# Recognition of an acidic helical surface on a Halobacterium DUF7344 protein

A surface that mixes carboxylates with aromatic and aliphatic side chains poses a double problem: a partner must cover its nonpolar groups while compensating any charges it takes out of water. The largely helical site considered here, on a DUF7344 domain-containing protein from Halobacterium, was such a surface.

Target sequence: MGGDDSPVYSLPDADDWRPSSGSGDVAPPPDALFGALADATRRRVLWYLLDESPAAVDELADVLAGWRLGDQHTVGPDEHDSVVAALHHTHLPILNDAGLVDYDDDDTTAAATPLAPVVEDTVRFACAYDAAFTGRR

Starting design, an 89-residue minibinder: RFIRRIRRAKNREELKAIVREAAAESDLSDERVEELERLFEEFAEALEAGDEERAREAADRLLNFARENNFERLVFIVYAVQYIFRRRR

Backbone model:
């Protein structure tokens, strides 16, 4: 009897995280997205790149170093270079692997990918939460 | 790219020009732009004087202004200026 009109639970292809629409917008799997957002530096990188792409990595590092100075009232004399190293070795690779940022070790620039609207809104809400949390002074 | 221009800026007037250009790209009213310019002038003056406490207070006023007016680019500008010009001293 062909009584299988009920929804059939099938697993999506575990390796298929590409957007299903023809737009080409990026929509990573939820755990990849939220894993990328689980770090304050990566959230601020995304926040900057949403409106300032493409950006030179050394320019991004100046903004991030200024943010740390504001949070901690002091930074070491090598803060810019320390941030550049962290961006190259840790944060940009993670953001690139999650599909959120275009970055290559041979390039000195980073750019936000064309994020699906729900993904961009998620990033912006995460950054708004950061701002509201720190702005309780 | 305001950050690159900030790195090259040699004086307060060049910084003020960068902020004015960023404000022109915003939705701020002329009245709010005038207030922004006064706040930024106080910040730039404190930085030139090496008055860290006054510069911090001025930066806080600018960051509050940015939040109240949804002017996110100003936040990035303030952070970059704060770091870059502190290093020069």
């Amino acid at each position: 009897m062909g009584g299988d009109d009920s929804p059939v639970y099938s697993l999506p292809d575990a390796d298929d995280w590409r957007p299903s629409s023809g737009s080409g917008d990026v929509a990573p799997p939820p755990d990849a997205l939220f894993g990328a957002l689980a770090d304050a530096t990566r959230r601020r990188v995304l926040w900057y790149l949403l409106d300032e792409s493409p950006a030179a990595v050394d320019e991004l590092a100046d903004v991030l170093a200024g943010w740390r100075l504001g949070d901690q009232h002091t930074v070491g004399p090598d803060e810019h270079d320390s941030v550049v190293a962290a961006l190259h070795h840790t944060h940009l690779p993670i953001l690139n692997d999650a599909g959120l940022v275009d970055y290559d070790d041979d390039d000195t620039t980073a750019a936000a990918t064309p994020l699906a609207p729900v993904v961009e809104d998620t990033v912006r809400f995460a950054c708004a939460y950061d701002a509201a949390f720190t702005g309780r002074r | 790219r305001f950050i690159r221009r900030i790195r090259r800026a040699k004086n307060r007037e060049e910084l003020k020009a960068i902020v004015r250009e960023a404000a022109a790209e915003s939705d701020l009213s002329d009245e709010r732009v005038e207030e922004l310019e006064r706040l930024f002038e106080e910040f730039a003056e404190a930085l030139e004087a090496g008055d860290e406490e006054r510069a911090r207070e001025a930066a806080d006023r600018l960051l509050n202004f940015a939040r109240e007016n949804n002017f996110e680019r100003l936040v990035f500008i303030v952070y970059a200026v704060q770091y870059i010009f502190r290093r020069r001293r």

The binder laid its fifth helix across the site, while its first helix presented arginines to the target's D58, E59 and D62. All structures described below, and every gain, loss or tie, were estimated by computation rather than measured.

## 1. R87H

The first candidate placed histidine near the end of helix 5, where binder R87 had only grazed target D62 and H80. It scored about level with the starting design and was set aside. The histidine hydrogen-bonded to the backbone of target V75 and rested against G76 and P77, but binder R7 lost its salt bridge to target D58. Gains and losses may have cancelled.

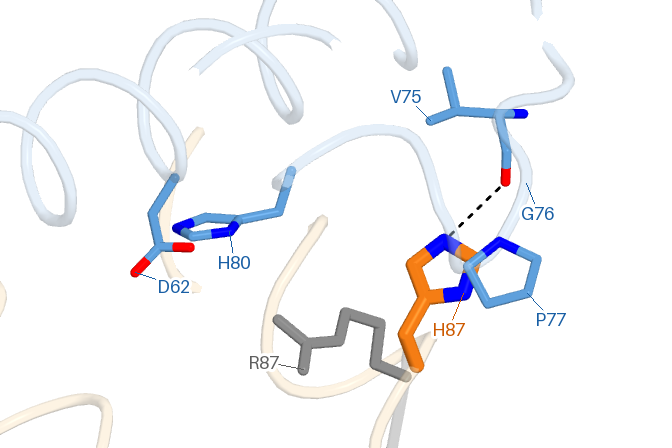
R87H, with the old side chain gray, the new one orange, and target D62, V75, G76, P77 and H80 blue. Dashes in these pictures mark polar contacts in a single prediction; a bond that most other predictions lack is treated as absent in the text.

## 2. Q82L

Binder Q82, in helix 5, lay against target L69 and hydrogen-bonded to the backbone of G66. With leucine in its place, the candidate scored far above the start and became the best design so far. L82 kept the contact with L69 and gave up the hydrogen bond. A nonpolar neighbor probably suited L69 better than an amide that was costly to remove from water.

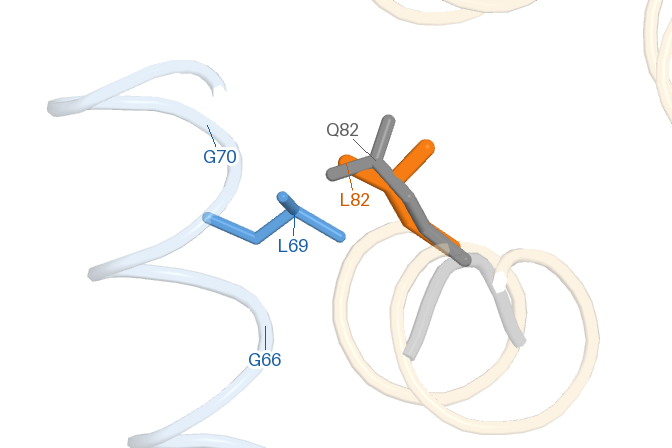
Q82L beside target G66, L69 and G70.

## 3. R56F

In helix 4, phenylalanine replaced binder R56, which had touched target H73 and hydrogen-bonded to both it and the L69 backbone. This scored above the Q82L design, and both substitutions were carried forward. The ring settled against L69 and H73 without those hydrogen bonds, plausibly extending the nonpolar patch around binder L82.

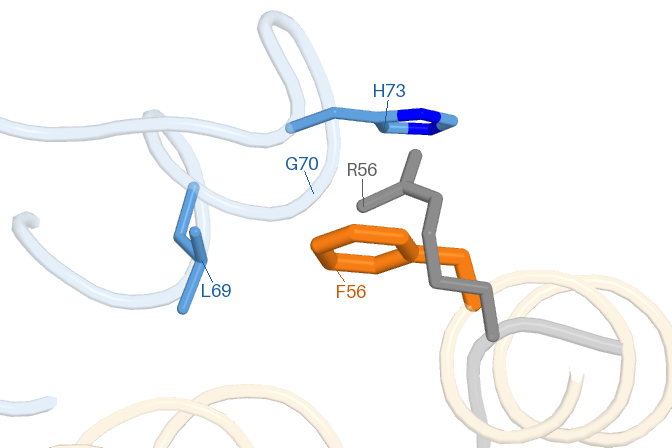
R56F with target L69, G70 and H73.

## 4. F76H

Binder F76 projected from helix 5 among target W47, Y48, E52, V63 and W67. Histidine here scored on a par with the best design so far and was not adopted. It retained W47, Y48 and V63, while binder Y79 gained a contact with V63. A smaller flat ring apparently could do much the same job.

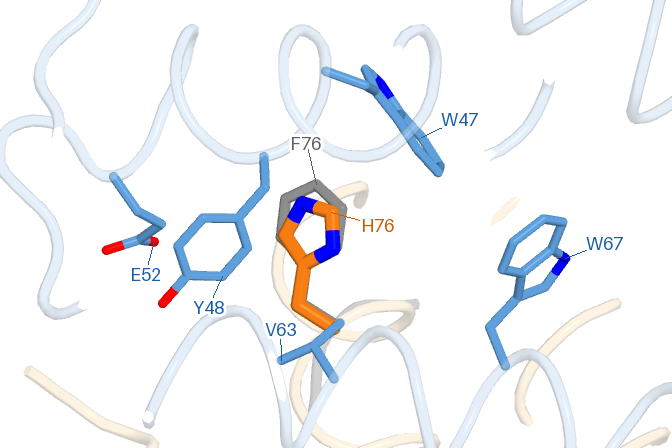
F76H among target W47, Y48, E52, V63 and W67.

## 5. L63F

Binder L63, in helix 4, had no persistent contact with the target. Changing it to phenylalanine gave a candidate that scored below the best design so far. The ring found no steady partner on the target either, and binder L82 and Y83 lost their contacts with target L69 and G66, respectively. The added bulk may have displaced helix 5 from within the binder.

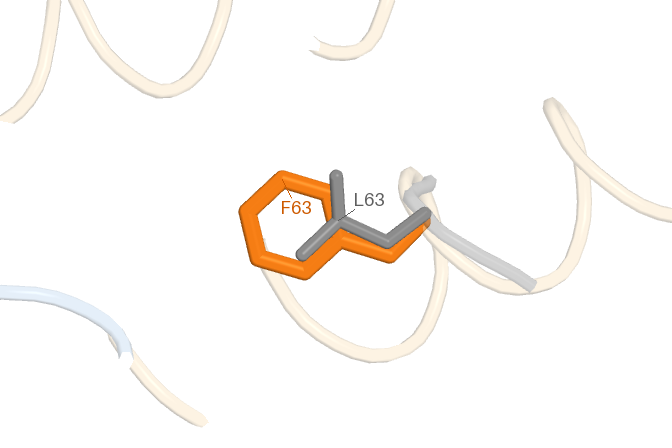
L63F, with no target residue near enough to draw.

## 6. Y79N

Asparagine replaced binder Y79, which had covered target G66 and W67 from helix 5. The result scored far below the best design so far. N79 still met G66 and hydrogen-bonded to the backbone of target R68, but the contact with W67 was gone. A small amide seemed a poor substitute for a broad aromatic face.

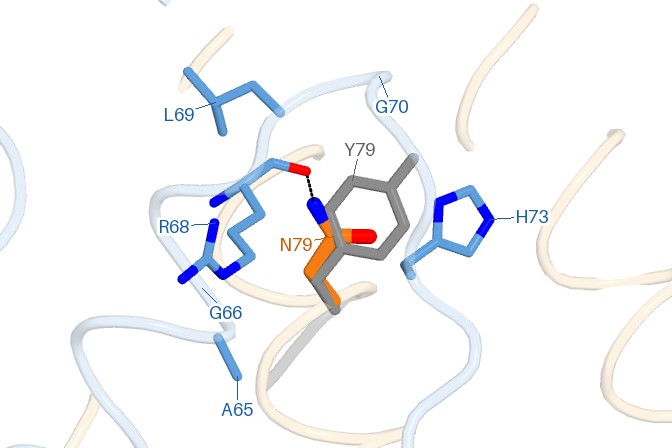
Y79N near target G66, R68 and L69, with the old binder laid onto the new pose.

## 7. F76Y

This substitution added a hydroxyl to binder F76, the ring surrounded by target W47, Y48, E52, V63 and W67. It scored far below the best design so far. Tyrosine made hydrogen bonds to target D51 and the W47 backbone, yet lost V63 and W67. Since histidine had been tolerated, polarity alone was an unlikely cause; the longer side chain may have drawn the ring out of its nonpolar seat.

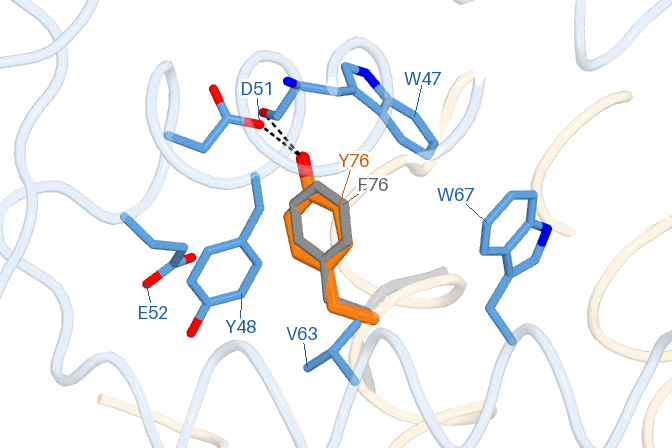
F76Y with target W47, Y48, D51, E52, V63 and W67.

## 8. R87L

Leucine was tried in place of binder R87, which by now only brushed target H80. The candidate scored roughly even with the best design so far, and arginine stayed. L87 made no lasting target contact, so its nonpolar surface presumably had nothing to cover.

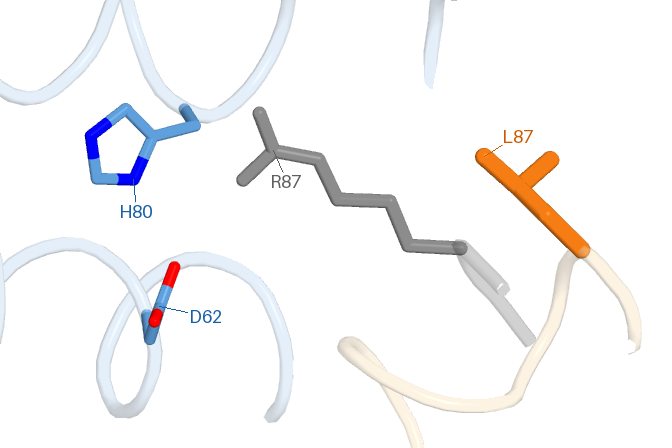
R87L near target D62 and H80.

## 9. R87D

Aspartate reversed the charge of the same binder arginine, at the fringe of target H80. This candidate scored about the same as the best design so far and was not kept. D87 had no stable partner on the target. Ties with such different side chains suggested that the position lay outside the working interface.

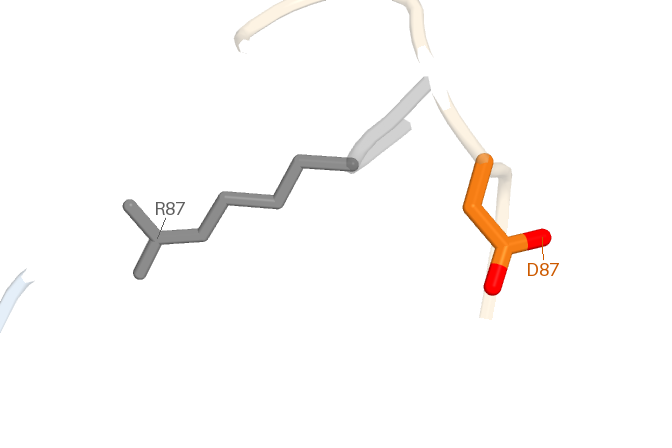
R87D, with the old binder laid onto the new pose and no target residue near enough to draw.

## 10. R4K

In helix 1, binder R4 formed a salt bridge with target E59. Lysine preserved the positive charge, and the candidate scored below the best design so far. K4 scarcely reached E59. Arginine's length and forked guanidinium group probably paired with the carboxylate better than a lone amino group did.

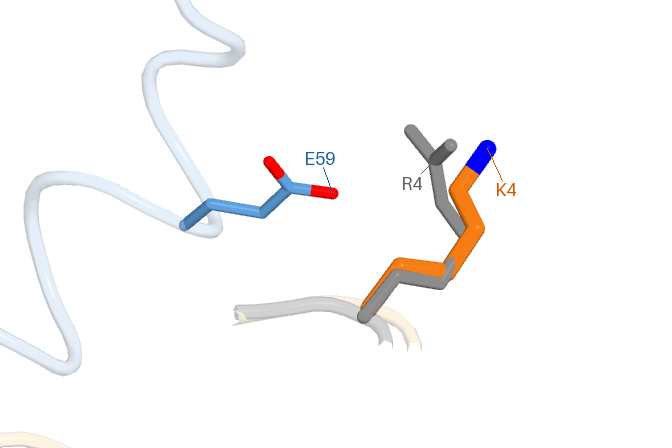
R4K opposite target E59.

## 11. Y83L

Leucine replaced binder Y83, which had nestled from helix 5 among target D62, A65, G66, V75, E79 and H80 and hydrogen-bonded to the H80 backbone. The candidate scored far below the best design so far. It could not be placed reliably on the target, leaving its contacts unknown. Losing both the ring and its hydroxyl likely removed an anchor.

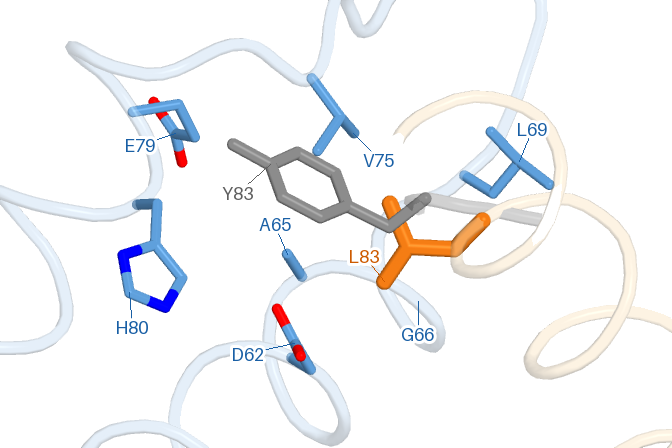
Y83L with target D62, A65, G66, V75, E79 and H80.

## 12. Y83Q

The same binder tyrosine, spanning target D62 to H80, was changed to glutamine, which could also form hydrogen bonds. This scored far below the best design so far. Q83 touched target D62 and A65 and bonded to D78, but lost the ring's other neighbors. Elsewhere, despite some new contacts, binder R4 lost its salt bridge and L82 parted from target L69. Neither an aliphatic chain nor an amide appeared able to fill the tyrosine's place.

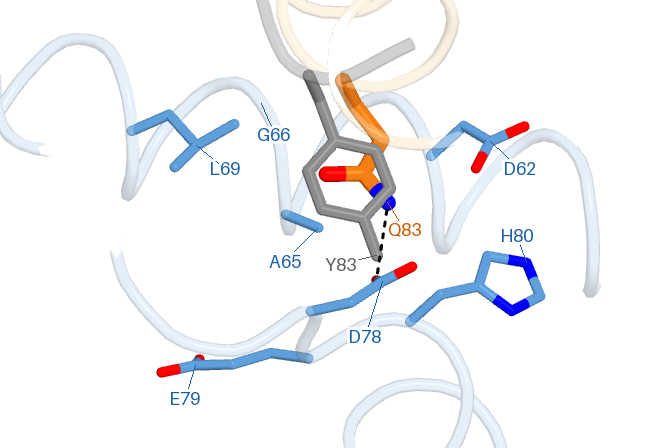
Y83Q with target D62, A65, D78, E79 and H80.

## 13. I3M

Binder I3, in helix 1, leaned on target E59 and V63. Its methionine variant scored below the best design so far. M3 kept both neighbors and also reached target Y48, while binder R7 lost its salt bridge to D58. The longer, more flexible chain may have shifted helix 1 at that ion pair's expense.

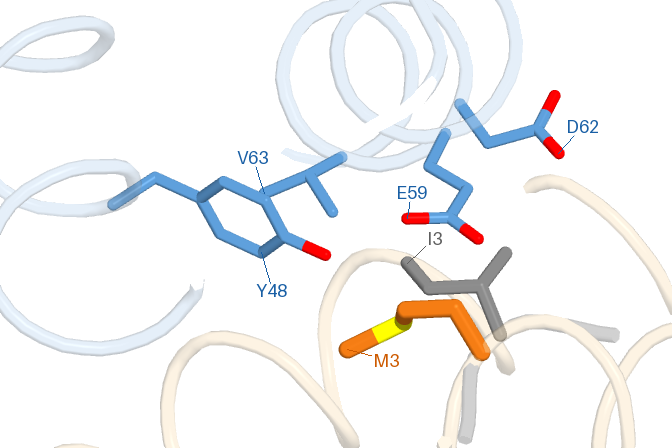
I3M beside target Y48, E59, D62 and V63.

## 14. A80Y

Tyrosine was introduced at binder A80, a helix 5 residue in glancing contact with target D62 and V63. The candidate scored far below the best design so far. No dependable arrangement of the complex emerged, so contacts could not explain the result. Possibly the ring was too large for the gap between the helices.

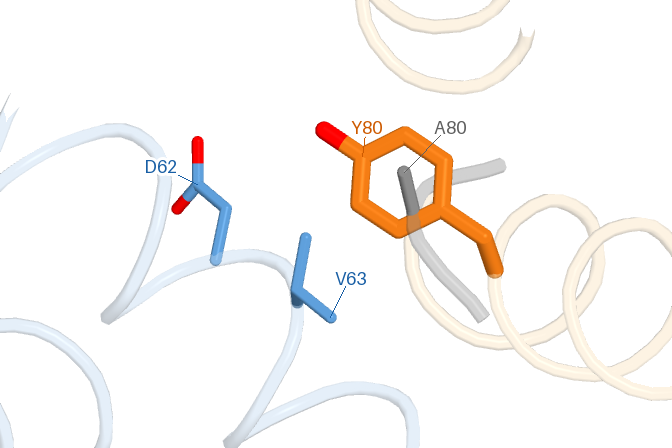
A80Y facing target D62 and V63.

## 15. R7Y

From helix 1, binder R7 made salt bridges to target D58 and D62, hydrogen-bonded to the D58 backbone and lay along E59. With tyrosine there, the design scored far below the best so far. Y7 offered only a hydrogen bond to D62, and binder F76 lost touch with target E52. A neutral phenol probably could not replace a cation amid these carboxylates.

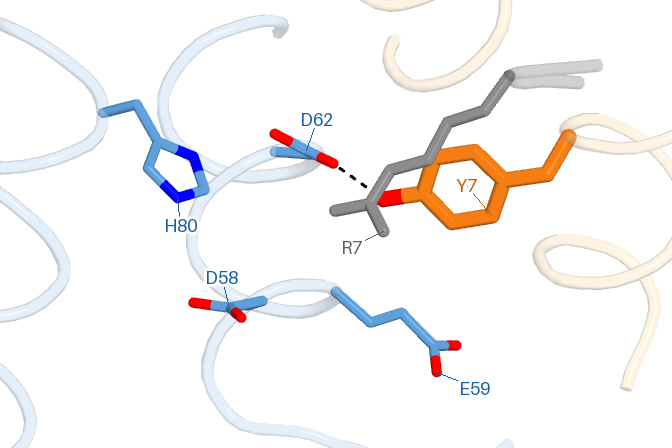
R7Y with target D58, E59, D62 and H80.

## 16. Y79A

Alanine cut binder Y79, the ring over target G66 and W67, back to a methyl group. The candidate scored far below the best design so far, and its position on the target was uncertain. Together with Y79N, this implied that the site needed the ring's broad coverage.

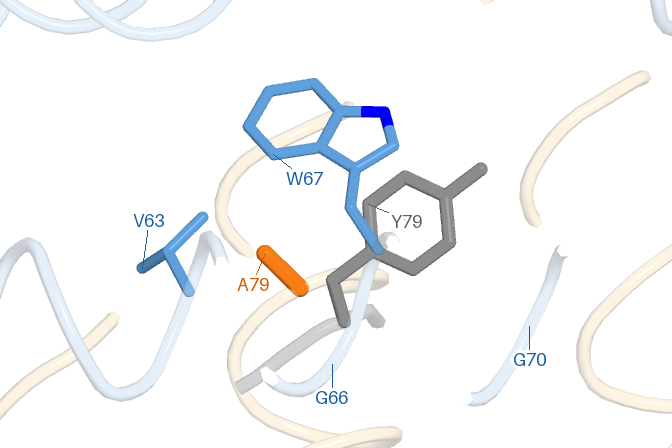
Y79A laid onto the earlier design's pose, with target V63, G66, W67 and G70.

## The resulting design and what the site favored

The best design overall was candidate 3, carrying Q82L+R56F. It scored far above the start, and its interface was predicted with confidence.

Final sequence: RFIRRIRRAKNREELKAIVREAAAESDLSDERVEELERLFEEFAEALEAGDEERAFEAADRLLNFARENNFERLVFIVYAVLYIFRRRR

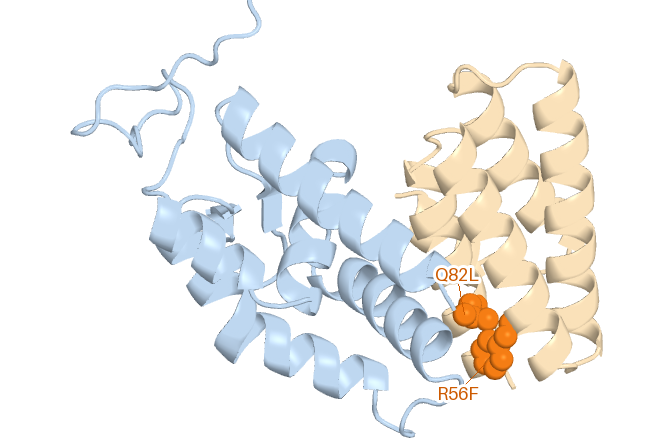
The final complex, with the target pale blue, the binder pale orange and the Q82L+R56F side chains as orange spheres.

The predictions favored a row of aromatic rings along binder helix 5: Y79 over target G66 and W67, Y83 reaching the H80 backbone, and phenylalanine or histidine at 76 beside W47, Y48 and V63. Around target L69 and H73, they preferred the binder's nonpolar L82 and F56 to the original hydrogen-bonding residues. Opposite target D58, E59 and D62, they favored arginines at binder positions 4 and 7, with isoleucine at 3. Position 87 was indifferent to the substitutions tried.

The predictions counseled against shrinking the binder's Y79 or Y83, adding a hydroxyl to F76, enlarging A80 or L63, and disturbing the salt bridges of helix 1. In these models, new hydrogen bonds did not make up for an unseated aromatic ring.